Nanobody substitutions against a PilZ domain-containing protein

The site on this PilZ domain-containing protein, from unclassified Acidobacteriota, poses a problem of mixed chemistry. Its strands display aromatic and aliphatic side chains among acids and arginines, so a binder must cover nonpolar surface while leaving the neighboring charges paired or solvated.

Target sequence: MVPGKTTSRPATSPSRRLTSRVPTPGDVWVYWRCHGREDVSRVRDMSMGGLFIETSEPKDEGVRARLDFLVQEGQIRADAEVRHASSGIGLGLKFTALSEQDRPKLAALLTRLRAARNSH

Starting nanobody: QVQLVESGGGLVQAGGSLRLSCAASGRTDGIVLMGWFRQAPGKERESVAAITLRGGSTHYADSVKGRFTISRDNSKNTVYLQMNSLKPEDTAVYYCAAIALDYPGGGLYPAYWGQGTQVTVSS

Modelled complex:
Amino acid sequence: MVPGKTTSRPATSPSRRLTSRVPTPGDVWVYWRCHGREDVSRVRDMSMGGLFIETSEPKDEGVRARLDFLVQEGQIRADAEVRHASSGIGLGLKFTALSEQDRPKLAALLTRLRAARNSH
Amino acid sequence: QVQLVESGGGLVQAGGSLRLSCAASGRTDGIVLMGWFRQAPGKERESVAAITLRGGSTHYADSVKGRFTISRDNSKNTVYLQMNSLKPEDTAVYYCAAIALDYPGGGLYPAYWGQGTQVTVSS
Repeated sequence: MVPGKTTSRPATSPSRRLTSRVPTPGDVWVYWRCHGREDVSRVRDMSMGGLFIETSEPKDEGVRARLDFLVQEGQIRADAEVRHASSGIGLGLKFTALSEQDRPKLAALLTRLRAARNSH
Repeated sequence: QVQLVESGGGLVQAGGSLRLSCAASGRTDGIVLMGWFRQAPGKERESVAAITLRGGSTHYADSVKGRFTISRDNSKNTVYLQMNSLKPEDTAVYYCAAIALDYPGGGLYPAYWGQGTQVTVSS
């Protein structure tokens, strides 16, 4: 077995790994509100900087949204901006505001999701 | 402020059914999302189902799809969780949660949680 980069290596910082998108194959749901519309969508993937949500709702790039996650790490609230739309598939969003109280919860969520994926 | 009270839990044999209710009271006109979570002994609380209160969209955890149905009675500020084909693995305290818009300033706000109702499924 070739020694490689693992989560246990001292030179690898958890924050660097949290900037890449991680798939969310489990039940990560987000409530979102945008231009008077609101819904709950499954999150396809996410990082500390953004996420992709599954929706058929069309939204233009630059449109702002408010997000609320209820996950086992707690409630995570954020503002975001649509960065791209895949018609009929979903929306790529960039976080534009995330409180200092909620930032650690998001990091913990991503750590859990990455650990679950690496297990199998 | 919003208060949530769960009811309908109990002991049931595997294969059986239960219907949980969550009654919301207080300042309920701003509620936009309600959902059910559960926590089994020694485990973390997990999402089960959610419903949007304006559009009626529903979402389910994969472990309960096809067996559980969330619904709402708009006239009573109440959501229900119909749980069919229950398994011992469904044994947990079930919690209702709600997200409400309650501000003139548009800030973020915490979710409201009920006190929970026990569901026990015997094999």

All structures and binding effects here are computed estimates that await experimental testing. Numbering runs sequentially along each chain, without an antibody scheme, and residues belong to the binder unless labeled as the target's. Each step is compared with the parent sequence, meaning the best design so far.

1. The predicted binding change for Ser57Gly is negligible. In CDR2, serine hydrogen-bonds to target Asp39, whereas glycine only grazes it. That bond seems to contribute little, perhaps because water can take its place.

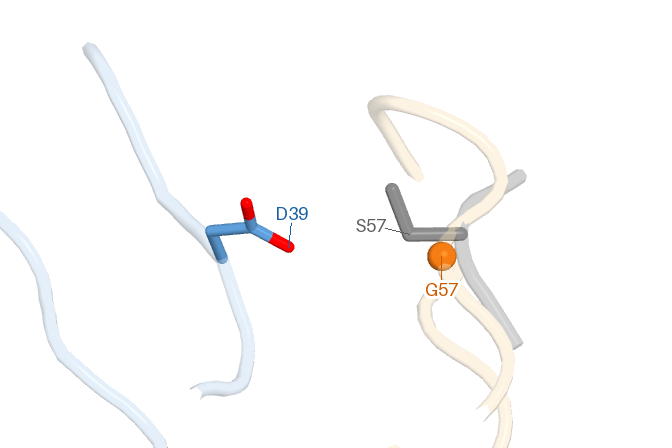
Ser57Gly beside target Asp39, with the old side chain gray, the new one orange and target residues blue. Throughout, dashed lines are the polar contacts of just the one model drawn; the discussion ignores those that don't recur across predictions.

2. If the binder undergoes Tyr103Phe, its complex is expected to form about as readily. Removing this CDR3 hydroxyl ends a hydrogen bond to target Arg33 and leaves the ring without a lasting contact. This bond also appears dispensable.

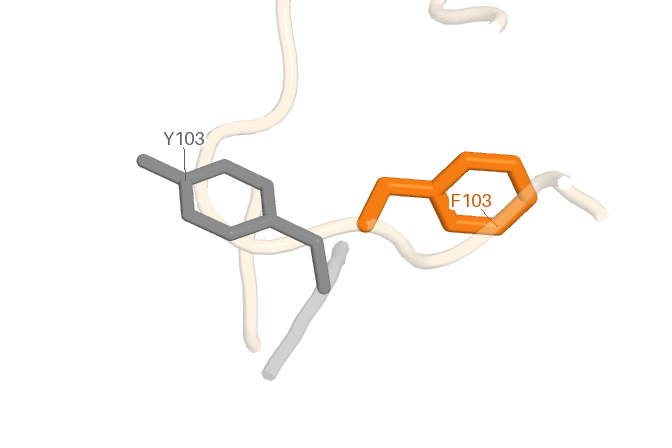
Tyr103Phe, with the old binder overlaid on the new pose and no target residue near enough to draw.

3. The computed outcome for Ser57Thr is a wash. Threonine keeps the hydrogen bond to target Asp39 and also rests against that residue, to no evident benefit. The starting design remains the parent sequence.

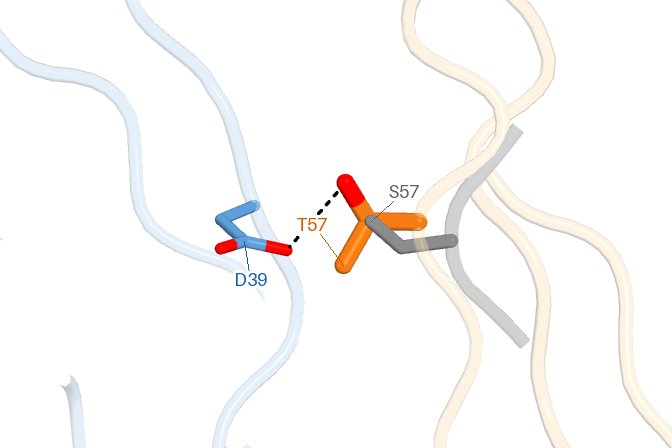
Ser57Thr beside target Asp39.

4. Predicted binding rises with Ile99Leu. This CDR3 side chain trades contact with target Leu70 for target Tyr31, staying against target Asp68. Leucine has the same volume but branches farther from the backbone, which may suit the aromatic surface better. Contacts also shift elsewhere: His59 gains a hydrogen bond to target Asp39, while Leu108 moves from target Arg77 to target Asp68. The substitution is carried forward.

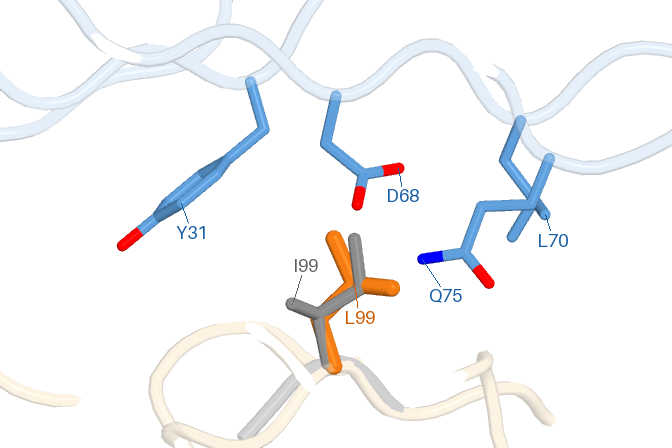
Ile99Leu among target Tyr31, Asp68, Leu70 and Gln75.

5. In terms of modeled binding, Leu101Trp is a setback from the parent sequence. Either CDR3 side chain lies against target Arg33, but the variant loses backbone hydrogen bonds from Gly106 to target Arg33 and from Tyr60 to target Arg42. The bulky indole may unsettle the fit without finding a new partner.

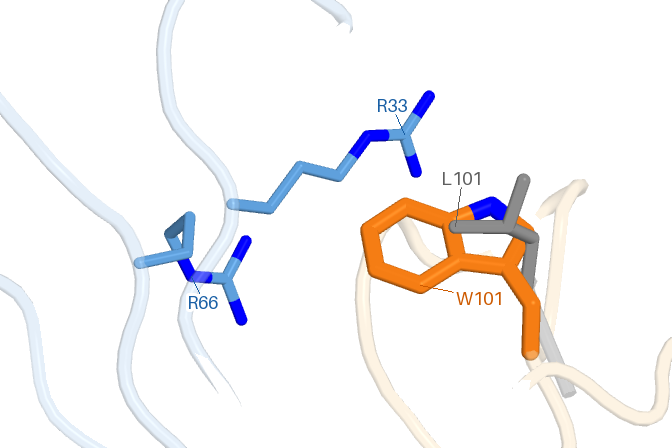
Leu101Trp near target Arg33 and Arg66.

6. The predicted binding change for Leu99Phe is a large decrease. Leucine sits against target Tyr31 and Asp68, whereas the variant cannot be placed reliably on the target. Since both aliphatic isomers are accommodated, the larger, rigid ring plausibly exceeds the available space.

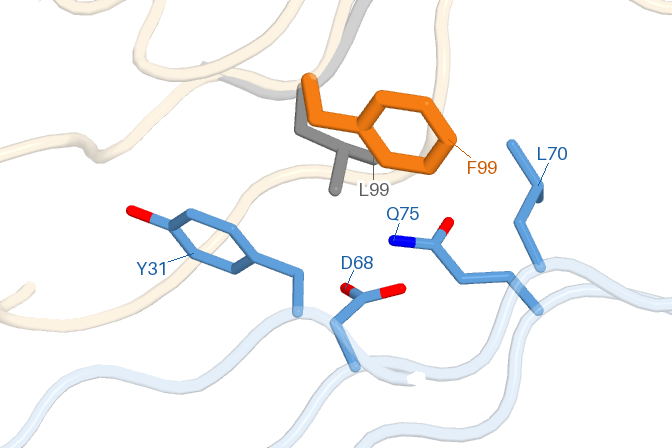
Leu99Phe overlaid on the earlier pose, with target Tyr31, Asp68, Leu70 and Gln75.

7. If the binder undergoes Leu33Gly, its complex is expected to form far less readily. This CDR1 leucine spans target Tyr31 and Val40, and without it no dependable binding arrangement emerges. Glycine removes nonpolar surface and frees the backbone, and either could contribute.

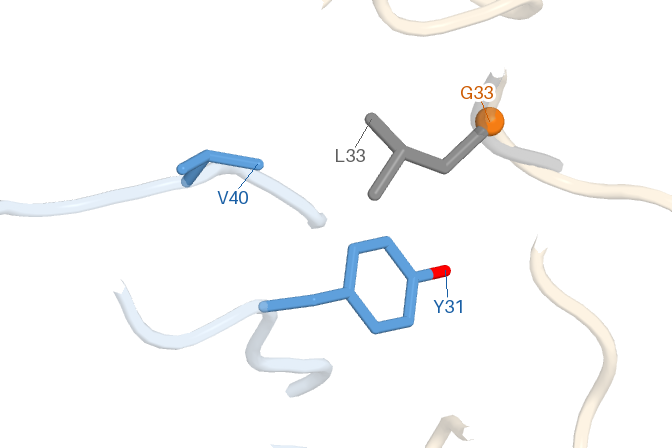
Leu33Gly overlaid on the earlier pose, with target Tyr31 and Val40.

8. The computed outcome for Val32Gly, Leu33Tyr and Leu101Glu together is a loss. In CDR1, Gly32 gives up most of valine's contact with target Tyr31, while Tyr33 still meets target Tyr31 and Val40. Glu101 forfeits leucine's contact with target Arg33 and brings a negative charge near target Glu38. Repulsion is a reasonable suspect, but the three effects cannot be separated.

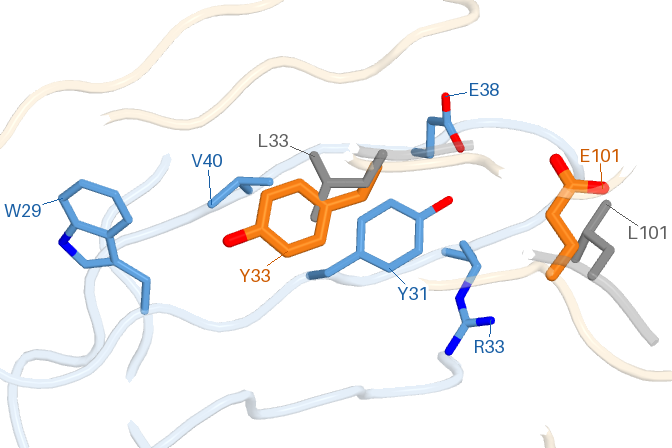
Leu33Tyr and Leu101Glu with target Trp29, Tyr31, Arg33, Glu38 and Val40.

9. Predicted binding drops with Leu33Glu. Glutamate still reaches target Val40 but loses target Tyr31, and hydrogen bonds from His59 to target Asp39 and from the Tyr60 backbone to target Arg42 disappear. Its methylene groups may preserve some packing that glycine cannot, while its carboxylate is probably costly to bury. Leu33 stays.

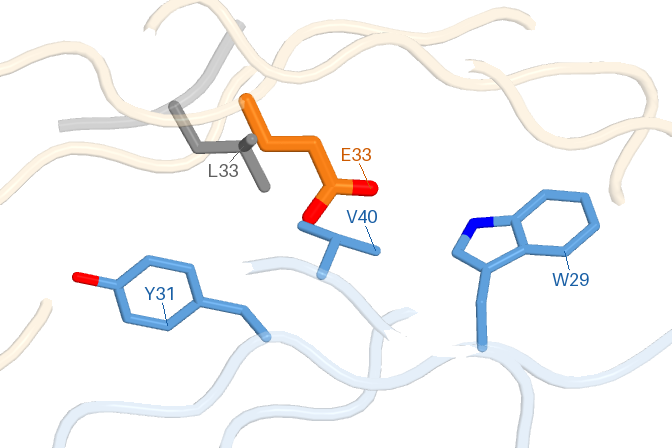
Leu33Glu beside target Trp29, Tyr31 and Val40.

10. In terms of modeled binding, Pro110Thr is an improvement over the parent sequence. Both CDR3 residues merely brush target Gln75 and Arg77, so their own contacts do not explain it. Elsewhere, Tyr109 gains contact with target Arg33, Glu44 meets target Arg112, and the Arg45 backbone bonds to target Gln72, although Gly106 and Leu108 lose contacts. Releasing proline's constraint may let the loop settle differently. Thr110 is carried forward.

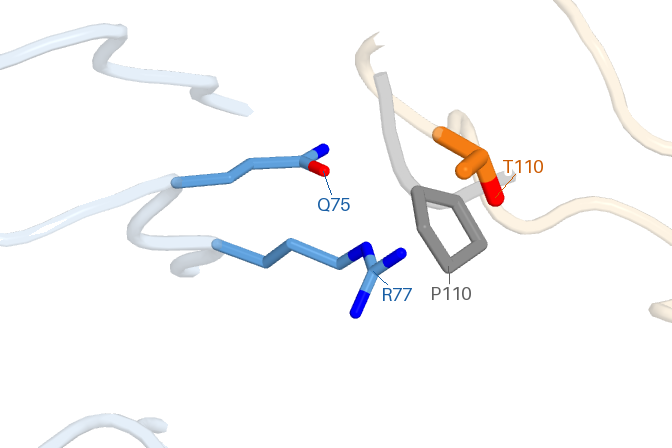
Pro110Thr near target Gln75 and Arg77.

11. The predicted binding change for Ala50Val is a large decrease. Both CDR2 residues touch target Trp29, but with valine, Leu33 loses target Tyr31, and Ser57 and His59 lose their hydrogen bonds to target Asp39. The added methyl groups probably wedge apart a closely fitted region.

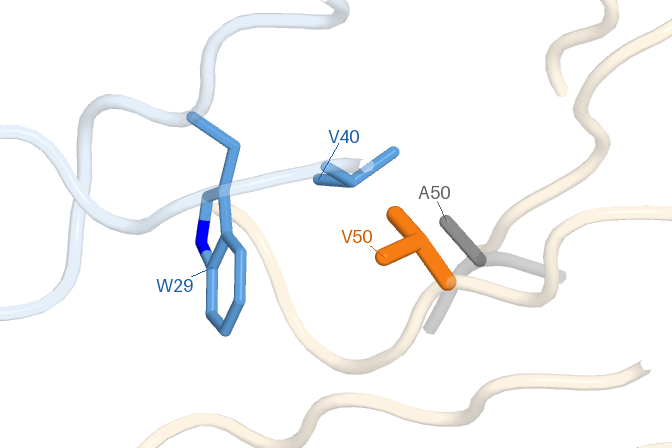
Ala50Val beside target Trp29 and Val40.

12. If the binder undergoes Tyr109Val, Thr110Leu and Ala111Ser, its complex is expected to form far less readily. Val109 meets target Tyr31 and Asp68 but lacks tyrosine's contact with target Arg33 and its backbone bond to target Arg77. Leu110 stays peripheral, and Ser111 loses alanine's packing against target Leu70 and Gln75. Backbone bonds to target Gln75 survive, suggesting that they alone are insufficient. No single substitution in this CDR3 stretch can be blamed.

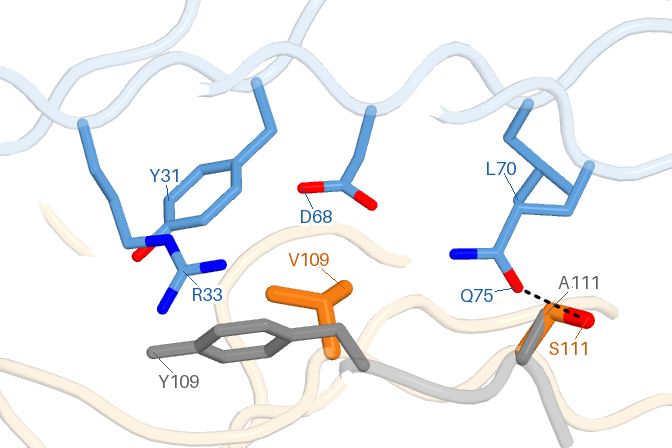
Tyr109Val and Ala111Ser with target Tyr31, Arg33, Asp68, Leu70 and Gln75.

13. The computed outcome for Asp29Ser, Val32Gly and Ser57Asn together is a gain. Position 29 in CDR1 has no persistent contact before or after, and Gly32 largely withdraws from target Tyr31, which Thr52 now touches. Asn57 keeps the bond to target Asp39, rests against it and adds a hydrogen bond to the backbone of target Glu38. Some contacts lapse, including that of Leu99 with target Asp68. The amide's longer reach may help, but its effect is not isolated. All three substitutions enter the parent sequence.

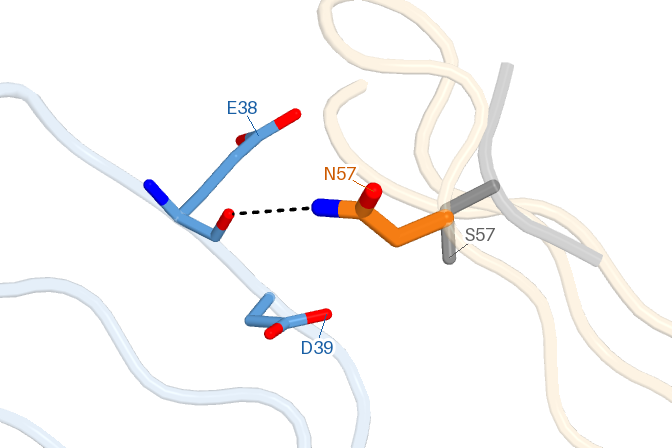
Ser57Asn beside target Glu38 and Asp39.

14. Predicted binding stays level with Leu53Trp. Either CDR2 side chain only skims target Glu38, so the extra bulk probably lies outside the interface. The parent sequence keeps leucine.

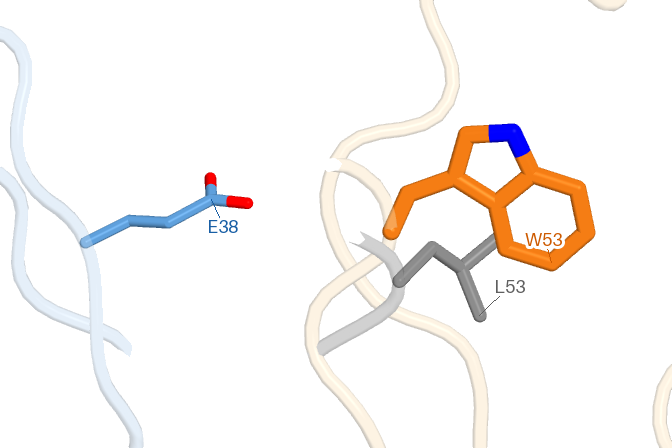
Leu53Trp near target Glu38.

15. In terms of modeled binding, Thr52Ser falls behind the parent sequence. This CDR2 threonine contacts target Tyr31, Glu38, Asp39 and Val40, while serine retains only the latter pair. The missing methyl group apparently fills useful space.

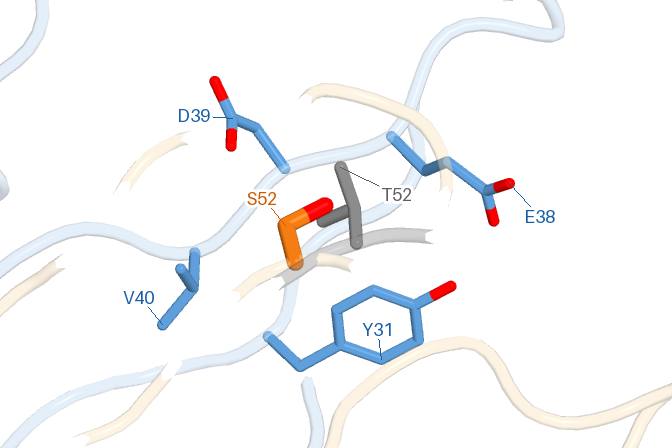
Thr52Ser among target Tyr31, Glu38, Asp39 and Val40.

16. The predicted binding change for Gly105Leu is a large decrease. Leucine reaches target Arg77, where this CDR3 glycine has no stable contact. However, the binder shifts, and Tyr109 loses target Tyr31 and Arg33 along with its backbone bond to target Gln75. Glycine may permit a loop shape worth more than the added contact.

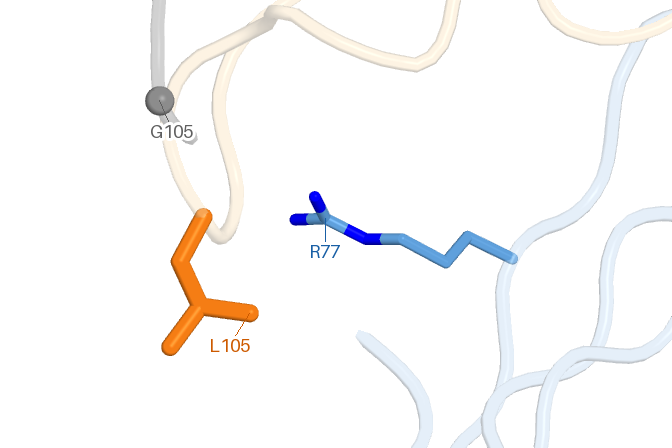
Gly105Leu near target Arg77, with the old binder overlaid on the new pose.

17. If the binder undergoes Pro104Ala, its complex is expected to form about as readily. Neither CDR3 residue engages the target consistently, and a regained bond from the Arg45 backbone to target Gln72 brings no clear advantage. The proline ring seems unnecessary here, but the parent sequence is retained.

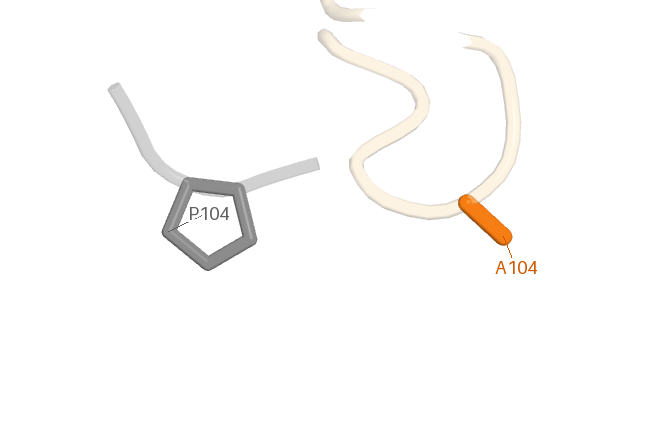
Pro104Ala, with the old binder overlaid on the new pose and no target residue near enough to draw.

The best design comes from step 13 and carries Asp29Ser, Val32Gly, Ser57Asn, Ile99Leu and Pro110Thr. Its predicted binding is far better than the starting nanobody's, and its interface is modeled with confidence.

Final sequence: QVQLVESGGGLVQAGGSLRLSCAASGRTSGIGLMGWFRQAPGKERESVAAITLRGGNTHYADSVKGRFTISRDNSKNTVYLQMNSLKPEDTAVYYCAALALDYPGGGLYTAYWGQGTQVTVSS

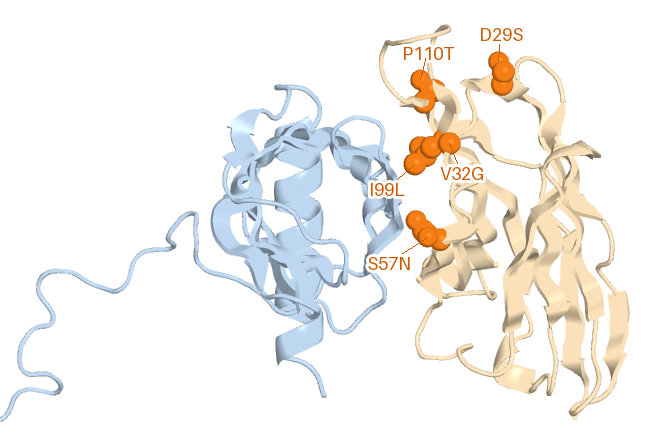
The whole final complex, with the target pale blue, the binder pale orange and side chains that differ from the start as orange spheres.

The predictions favor closely fitted nonpolar side chains over target Trp29, Tyr31 and Val40: leucine at binder positions 33 and 99, a small alanine at 50, and threonine with its methyl group at 52. Phe37, Ala111 and Trp113 cover target Leu70, though none is varied alone. In CDR3, the favored arrangement has Gly105 and Thr110, lays the Tyr109 ring against target Tyr31 and Arg33, and offers backbone hydrogen bonds to target Gln75 and Arg77.

Around this core, Asn57 bonds to target Glu38 and Asp39, while Glu44 and Asp62, both untested, form salt bridges with target Arg112 and Arg42, respectively. Positions 53, 103 and 104 tolerate the substitutions tried. The predictions argue against extra bulk at 50, 99, 101 or 105, against trimming Thr52, against glycine or an acid at 33 and, less certainly, against a negative charge near target Glu38.